The starting design is a nanobody modelled against acyl carrier protein from Pseudorhodoplanes sp., where it sits on an acidic, largely helical surface.

Target sequence: MALLRIALALLVTCTVARSATSLSVAGCQGAVTGLIADHFDVENPKVVPRANLEKDLGADDLDQVELVLAMEELFKIEIPDDEADRLKTVGDMVAFANRNAKTGCR

Starting design: EVQLVESGGGLVQAGGSLRLSCAASGSTPFASKLRWYRQAPGKQRELVASIFNGYITYYVDSVKGRFTISRDNAENTLYLQMNSLKPEDTAVYYCWDRKGGGPADDYWGQGTQVTVSS

This is the structural model for those sequences.
């Protein structure tokens, strides 16, 4: 994912150093699914945890960069390139947000 | 049916500015993500800039700091302000809108020519 790696590295403007596992678990699925549904202009039934971003929602490499940037802005977090490369499904994005958001997804 | 129409291209001297517009025909609002692409003679179409989630922008390095993408939802119009133009920016510029998450839902404009002379 060269485009995702390059864009992620160049566009992160705020670094919030977080070691270890975040225990913020409430509410992130709604925020993440809403962000994704808005990004692809699709109805909620398509944005289920098992949905694959590329295969089911038609994400290209640029969409993946854009979604990562949107998550970083929404949750005020930094997503390293190697972790961003592992976000293949809606559920992967929800799980990442649940682990790493500072105060939950509100 | 949505049709995208670009305008504002033309011939400009290096260092000059142009503002491109892309309008959607009909009353359908633009999707949440919009992009500008360009294609120079003999080259593949390449991304220039994107605007997504209403306000987040992304630019390729070659235009960063010189070009600004924006949208006006009330006028259903996408803009590309191009400043400090270089001969290397010469290309046909296309706006792009994708709805529904698949390639069959892509809407492309017909393009507007930008020519930057030295």
């Amino acid at each position: 994912m060269a485009l995702l790696r390059i864009a992620l590295a160049l566009l992160v403007t705020c670094t919030v150093a977080r070691s270890a596992t975040s225990l913020s678990v409430a509410g992130c699925q709604g925020a993440v699914t809403g962000l994704i549904a808005d990004h692809f202009d699709v109805e909620n039934p398509k944005v289920v945890p098992r949905a694959n971003l590329e295969k089911d929602l038609g994400a290209d490499d640029l969409d993946q960069v854009e979604l990562v940037l949107a998550m970083e802005e929404l949750f005020k977090i930094e997503i390293p390139d190697d972790e961003a490369d592992r976000l293949k499904t809606v559920g992967d994005m929800v799980a990442f947000a649940n682990r790493n958001a500072k105060t939950g997804c509100r | 049916e949505v049709q995208l129409v670009e305008s504002g291209g033309g011939l400009v001297q290096a260092g000059g500015s142009l503002r491109l517009s892309c309008a959607a025909s009909g009353s359908t609002p633009f999707a949440s993500k919009l992009r500008w692409y360009r294609q120079a003679p003999g080259k593949q179409r390449e991304l220039v800039a994107s605007i997504f989630n209403g306000y987040i922008t992304y630019y390729v390095d070659s235009v960063k700091g010189r070009f600004t993408i924006s949208r006006d939802n009330a006028e259903n119009t996408l803009y590309l302000q191009m400043n400090s133009l270089k001969p290397e920016d010469t290309a046909v510029y296309y706006c792009w809108d994708r709805k529904g998450g698949g390639p069959a839902d892509d809407y492309w404009g017909q393009g507007t020519q930008v020519t930057v002379s030295s």

Residues are numbered sequentially along each chain, not by an antibody scheme. The binder's K33 and R35 in CDR1 and R98 in CDR3 form salt bridges with target D63, and R35 also reaches target D60 and E66. In CDR2, F52, Y55, I56 and Y58 lie along the target's helical stretch from L62 to E73, while framework residue L47 rests on target L62. All structures and binding effects here, however plausible, are computed rather than measured.

## Step 1

Q: Can I order R35A+G101L+G102I without worrying about losing binding?

A: No, predicted binding drops sharply. Alanine cannot replace R35's salt bridges to target D60, D63 and E66. That is a likely cause, though the two glycine replacements may contribute.

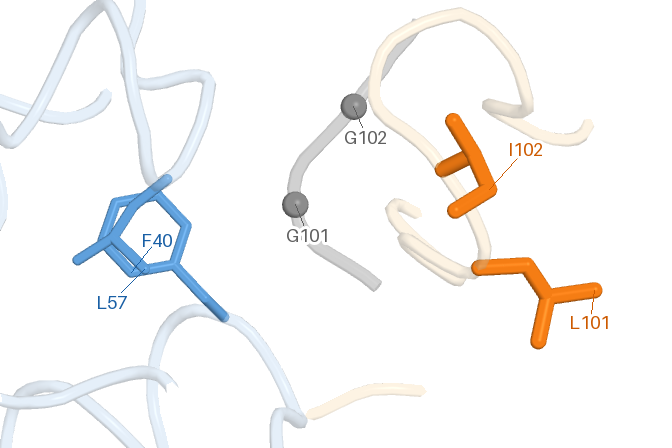
G101L and G102I overlaid on the earlier pose near target F40 and L57, with old side chains gray, new ones orange and target residues blue. These views use one predicted model apiece and draw its polar contacts as dashes; a bond that most other predictions lack is treated as absent in the text.

## Step 2

Q: Consider K33R. Does it raise, lower or preserve binding?

A: It raises predicted binding and becomes the running best. Arginine keeps lysine's salt bridge to target D63 and contact with H39, adding a hydrogen bond to the H39 backbone and packing against F40. Its longer reach and broad, flat tip apparently outweigh binder S32's lost packing on target D38.

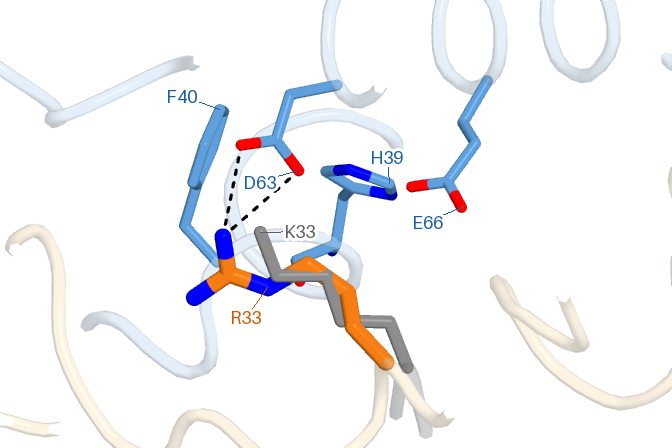
K33R beside target H39, F40, D63 and E66.

## Step 3

Q: Is R33N+R35F+G101T an improvement or a regression over the running best?

A: A large predicted regression, with no reliable placement on the target. Both CDR1 arginines go, which probably leaves the acidic patch around target D63 short of positive partners.

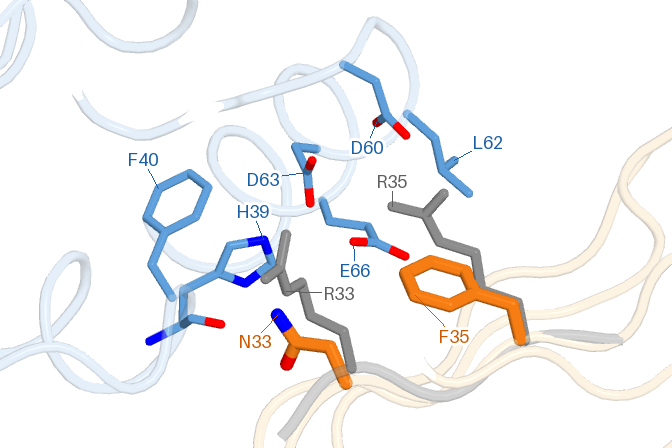
R33N and R35F overlaid on the earlier pose near target H39, D60, D63 and E66.

## Step 4

Q: Should R33K+F52Y+N53H bind worse than the running best?

A: Yes, it is predicted to bind far worse. It undoes the arginine gain, and all three replaced residues touch target H39 in the running best, so the damage may be shared.

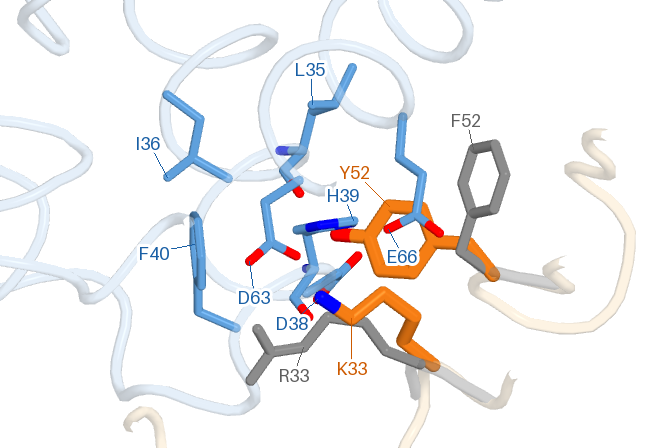
R33K and F52Y overlaid on the earlier pose near target H39, F40, D63 and E66.

## Step 5

Q: Can I order F52Y+Y58R+G101S and expect to keep binding?

A: No, computed binding falls steeply. Binder F52 and Y58 together cover target L62, V65 and L69, and more polar replacements plausibly suit that greasy surface poorly.

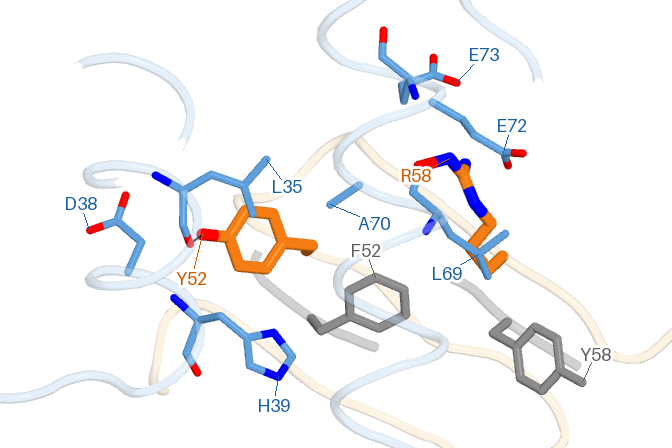
F52Y and Y58R near target H39, L69, A70 and E73.

## Step 6

Q: Consider R33T+R35I+N53Q. What happens to binding?

A: It is predicted to fall greatly. Threonine and isoleucine are short and uncharged, so neither can make the arginines' salt bridges. Binder N53's hydrogen bond to target H39 may suffer too.

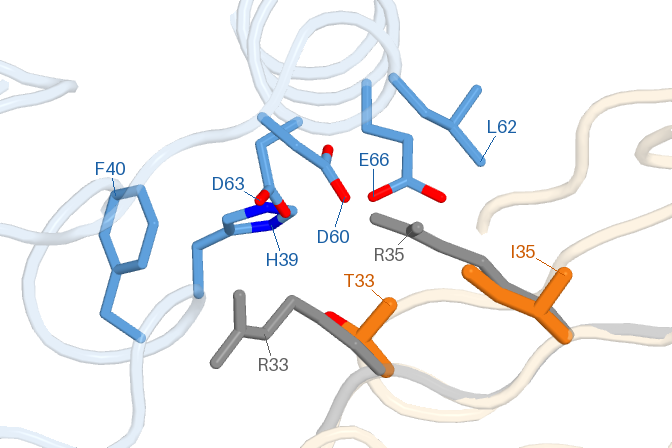
R33T and R35I overlaid on the earlier pose near target H39, D60, D63 and E66.

## Step 7

Q: In terms of binding, is S32R+R35K+F52K an improvement or a regression?

A: A severe regression in the model, despite added positive charge facing an acidic target. Placement seems to matter more than net charge: the mutations disturb S32's hydrogen bonds to target D38 and D41, R35's salt bridges and F52's ring packing.

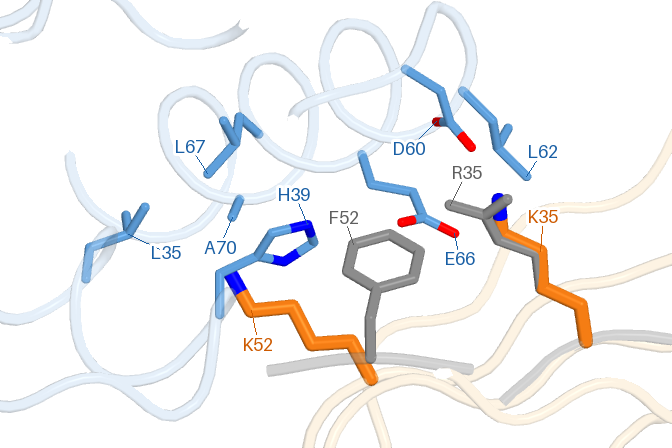
R35K and F52K overlaid on the earlier pose near target H39, D60, L62 and E66.

## Step 8

Q: In choosing what to keep, should we expect K99H to bind worse?

A: No, predicted binding is about the same, and the running best is unchanged. Binder K99 only grazes target D41 and histidine makes no lasting contact, so little seems to be at stake.

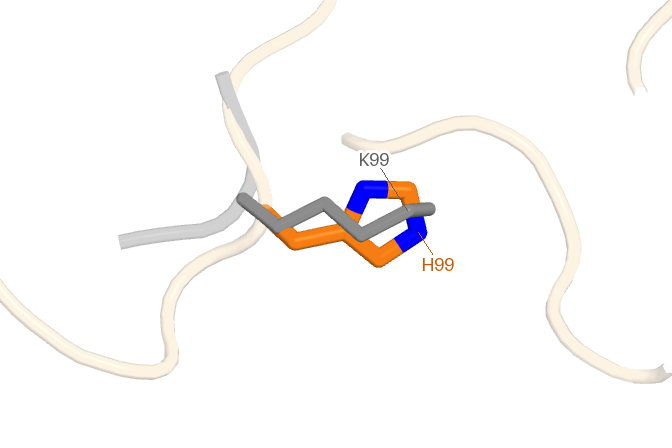
K99H, with no target residue close enough to draw.

## Step 9

Q: Can I order S50T+F52L+N53H+K99R without losing binding?

A: No, a large loss is expected. Binder S50 hydrogen-bonds to target E66, F52 lies against H39, E66 and L69, and N53 bonds to H39. Even modest changes of shape may together spoil this fit.

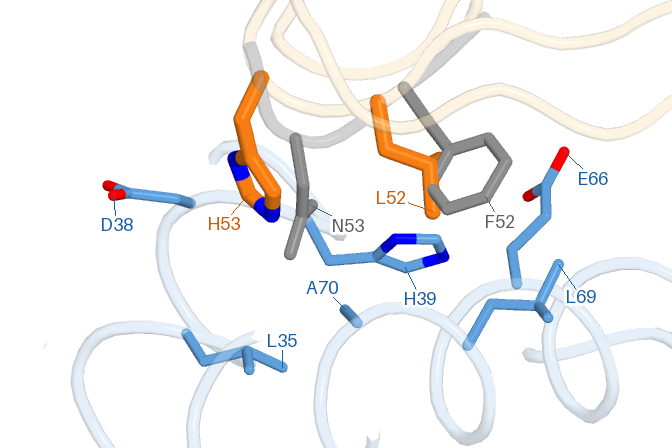
N53H and F52L near target H39, E66, L69 and A70.

## Step 10

Q: Consider Y58R alone. Does it raise, lower or preserve binding?

A: It lowers predicted binding sharply, leaving no dependable pose. The tyrosine lies on target L62, V65 and L69, a nonpolar patch that probably has little to offer a charged side chain.

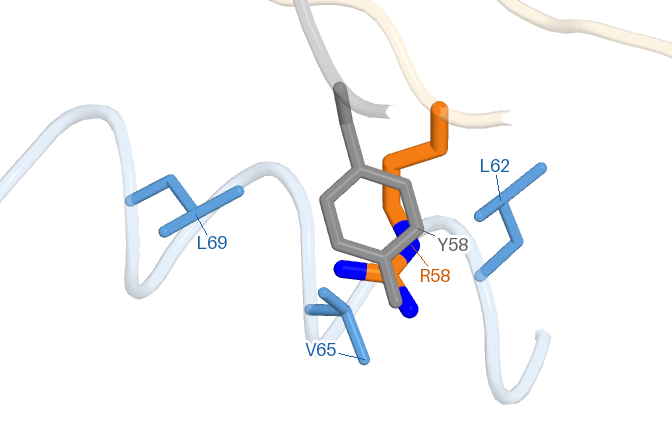
Y58R beside target L62, V65 and L69.

## Step 11

Q: Is G101E an improvement or a regression?

A: A predicted regression. Glutamate gains packing on target V42 and a salt bridge to K46, but the backbone hydrogen bond to target G58 disappears. Binder R98 also loses target G58, R35 its bridge to target E66, and F52 its contact with target L69. The new contacts apparently cost more than they bring.

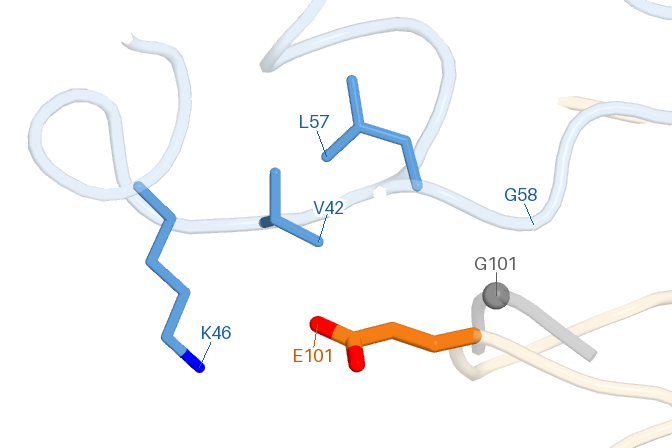
G101E near target V42, K46, L57 and G58.

## Step 12

Q: Should S32H bind worse than the running best?

A: Yes, it is modelled as worse, with an uncertain pose. Serine hydrogen-bonds to target D41 and the backbone of D38, and a bulkier ring may not reproduce that geometry.

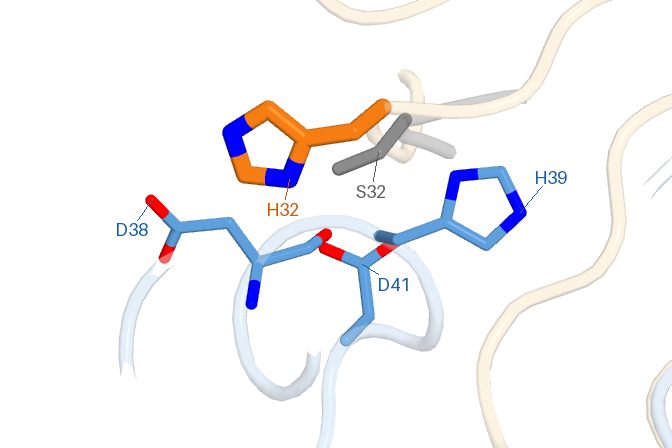
S32H beside target D38, H39 and D41.

## Step 13

Q: Can I order S50A+F52Y+K99I without worrying about binding?

A: No, predicted binding is far weaker. Alanine lacks the hydroxyl that S50 offers target E66, but that loss cannot be separated from the other mutations.

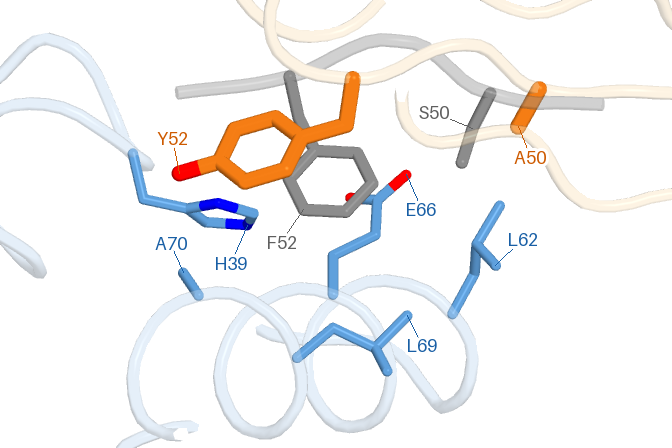
F52Y and S50A near target H39, L62, E66 and L69.

## Step 14

Q: Consider Y58F. Does binding rise, fall or hold?

A: It holds in the prediction, and the running best keeps tyrosine. Phenylalanine covers the same target L62, V65 and L69. Set beside Y58R, this suggests that the ring matters and the hydroxyl is dispensable.

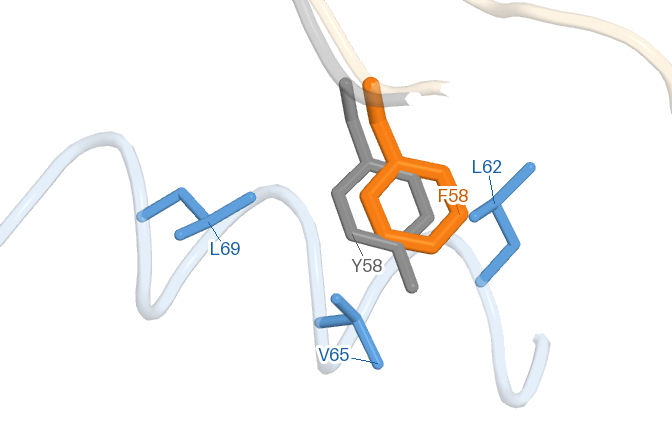
Y58F beside target L62, V65 and L69.

## Step 15

Q: Is F52Y alone an improvement or a regression?

A: A large computed regression. The phenylalanine sits against target H39, E66 and L69, where an added hydroxyl may lack room or a partner. This mutation could by itself account for steps 4, 5 and 13, though that does not clear its companions.

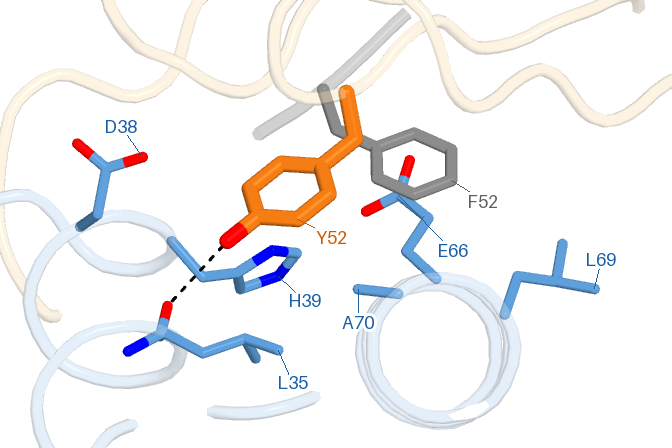
F52Y among target L35, H39, E66, L69 and A70.

## Step 16

Q: Should we expect S50F+I56T+G101Q to bind worse?

A: Yes, far worse by prediction. A bulky ring replaces S50's hydrogen bond to target E66, and threonine offers less nonpolar surface than I56 to target A70 and E73. Any of the three mutations could contribute.

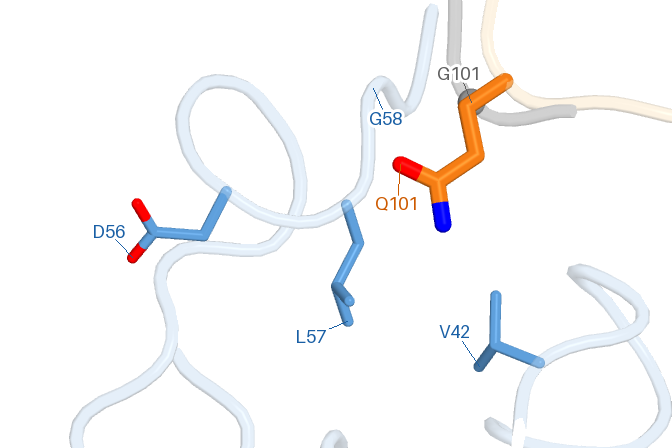
G101Q near target V42, D56, L57 and G58.

## Step 17

Q: Can I order A31S+Y55G+K99H+G101I without worrying about losing binding?

A: Yes, predicted binding improves greatly, and this becomes the running best. The contacts do not explain why. I101 trades glycine's backbone hydrogen bond for glancing contact with target D56, L57 and G58. Binder position 31 still only brushes target D41, and position 55 has no stable contact just before or after the change. K99H was neutral alone, and no single mutation can take the credit.

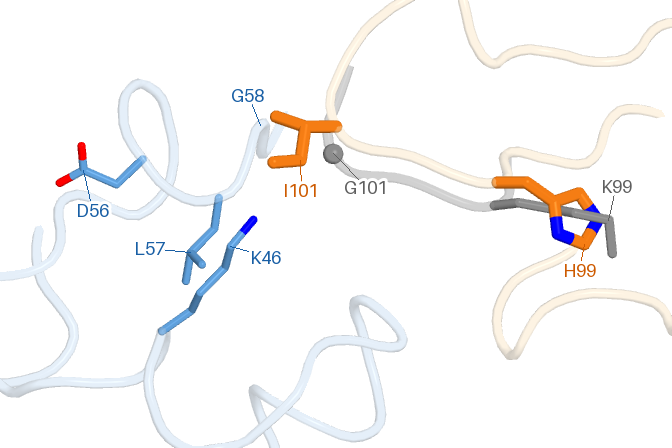
G101I and K99H, with target K46, D56, L57 and G58.

## Step 18

Q: Consider P29S+N53G+D106E. Does it raise, lower or preserve binding?

A: It raises predicted binding and is carried forward. None of the new residues holds a steady contact, and N53's packing on target A70 is gone, so the effect looks indirect. In CDR3, H99 gains a hydrogen bond to target D41, G100 a backbone bond with target F40, and I101 packing on F40. These may outweigh the hydrogen bonds lost from binder S32 to target D41 and from binder R98 to target G58.

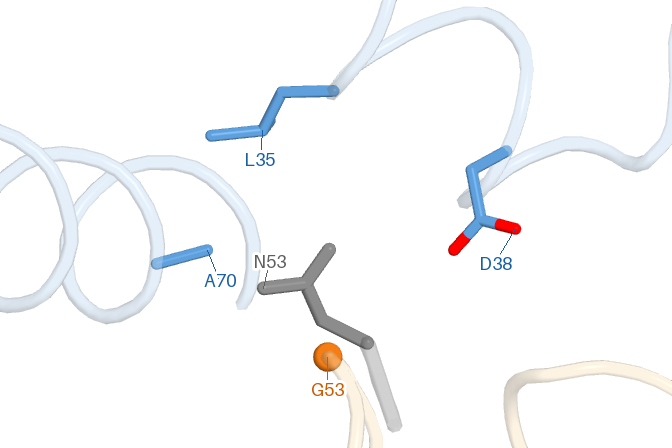
N53G near target L35, D38 and A70.

## What the target wants

The overall best design carries P29S+A31S+K33R+N53G+Y55G+K99H+G101I+D106E. It is predicted to bind far better than the start, with a confidently modelled interface.

Final design: EVQLVESGGGLVQAGGSLRLSCAASGSTSFSSRLRWYRQAPGKQRELVASIFGGGITYYVDSVKGRFTISRDNAENTLYLQMNSLKPEDTAVYYCWDRHGIGPADEYWGQGTQVTVSS

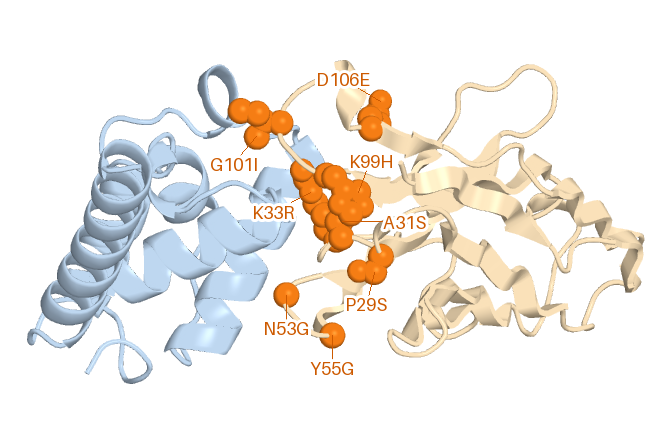
The final complex, with the target pale blue, the binder pale orange and side chains that differ from the start as orange spheres.

The predictions favor arginines at binder positions 33 and 35, facing target D60, D63 and E66, with R33 also reaching target H39 and F40. The evidence is direct for R33, whereas R35 was only changed alongside other residues. Along the target's helical surface, they favor phenylalanine at binder position 52 and either tyrosine or phenylalanine at 58, supported by nonpolar L47 and I56. Small hydrogen-bonding serines appear to suit binder positions 32 and 50. CDR3 seems more adaptable, ending with H99 on target D41, G100 on the backbone of target F40, and I101 against target F40 and L57.

The predictions argue against stripping the binder's CDR1 arginines, adding a hydroxyl at 52, or placing arginine at 58, histidine at 32 or glutamate at 101. Positive charge appears to help where it meets the target's acidic side chains, while the neighboring nonpolar patch is better served by aromatic rings.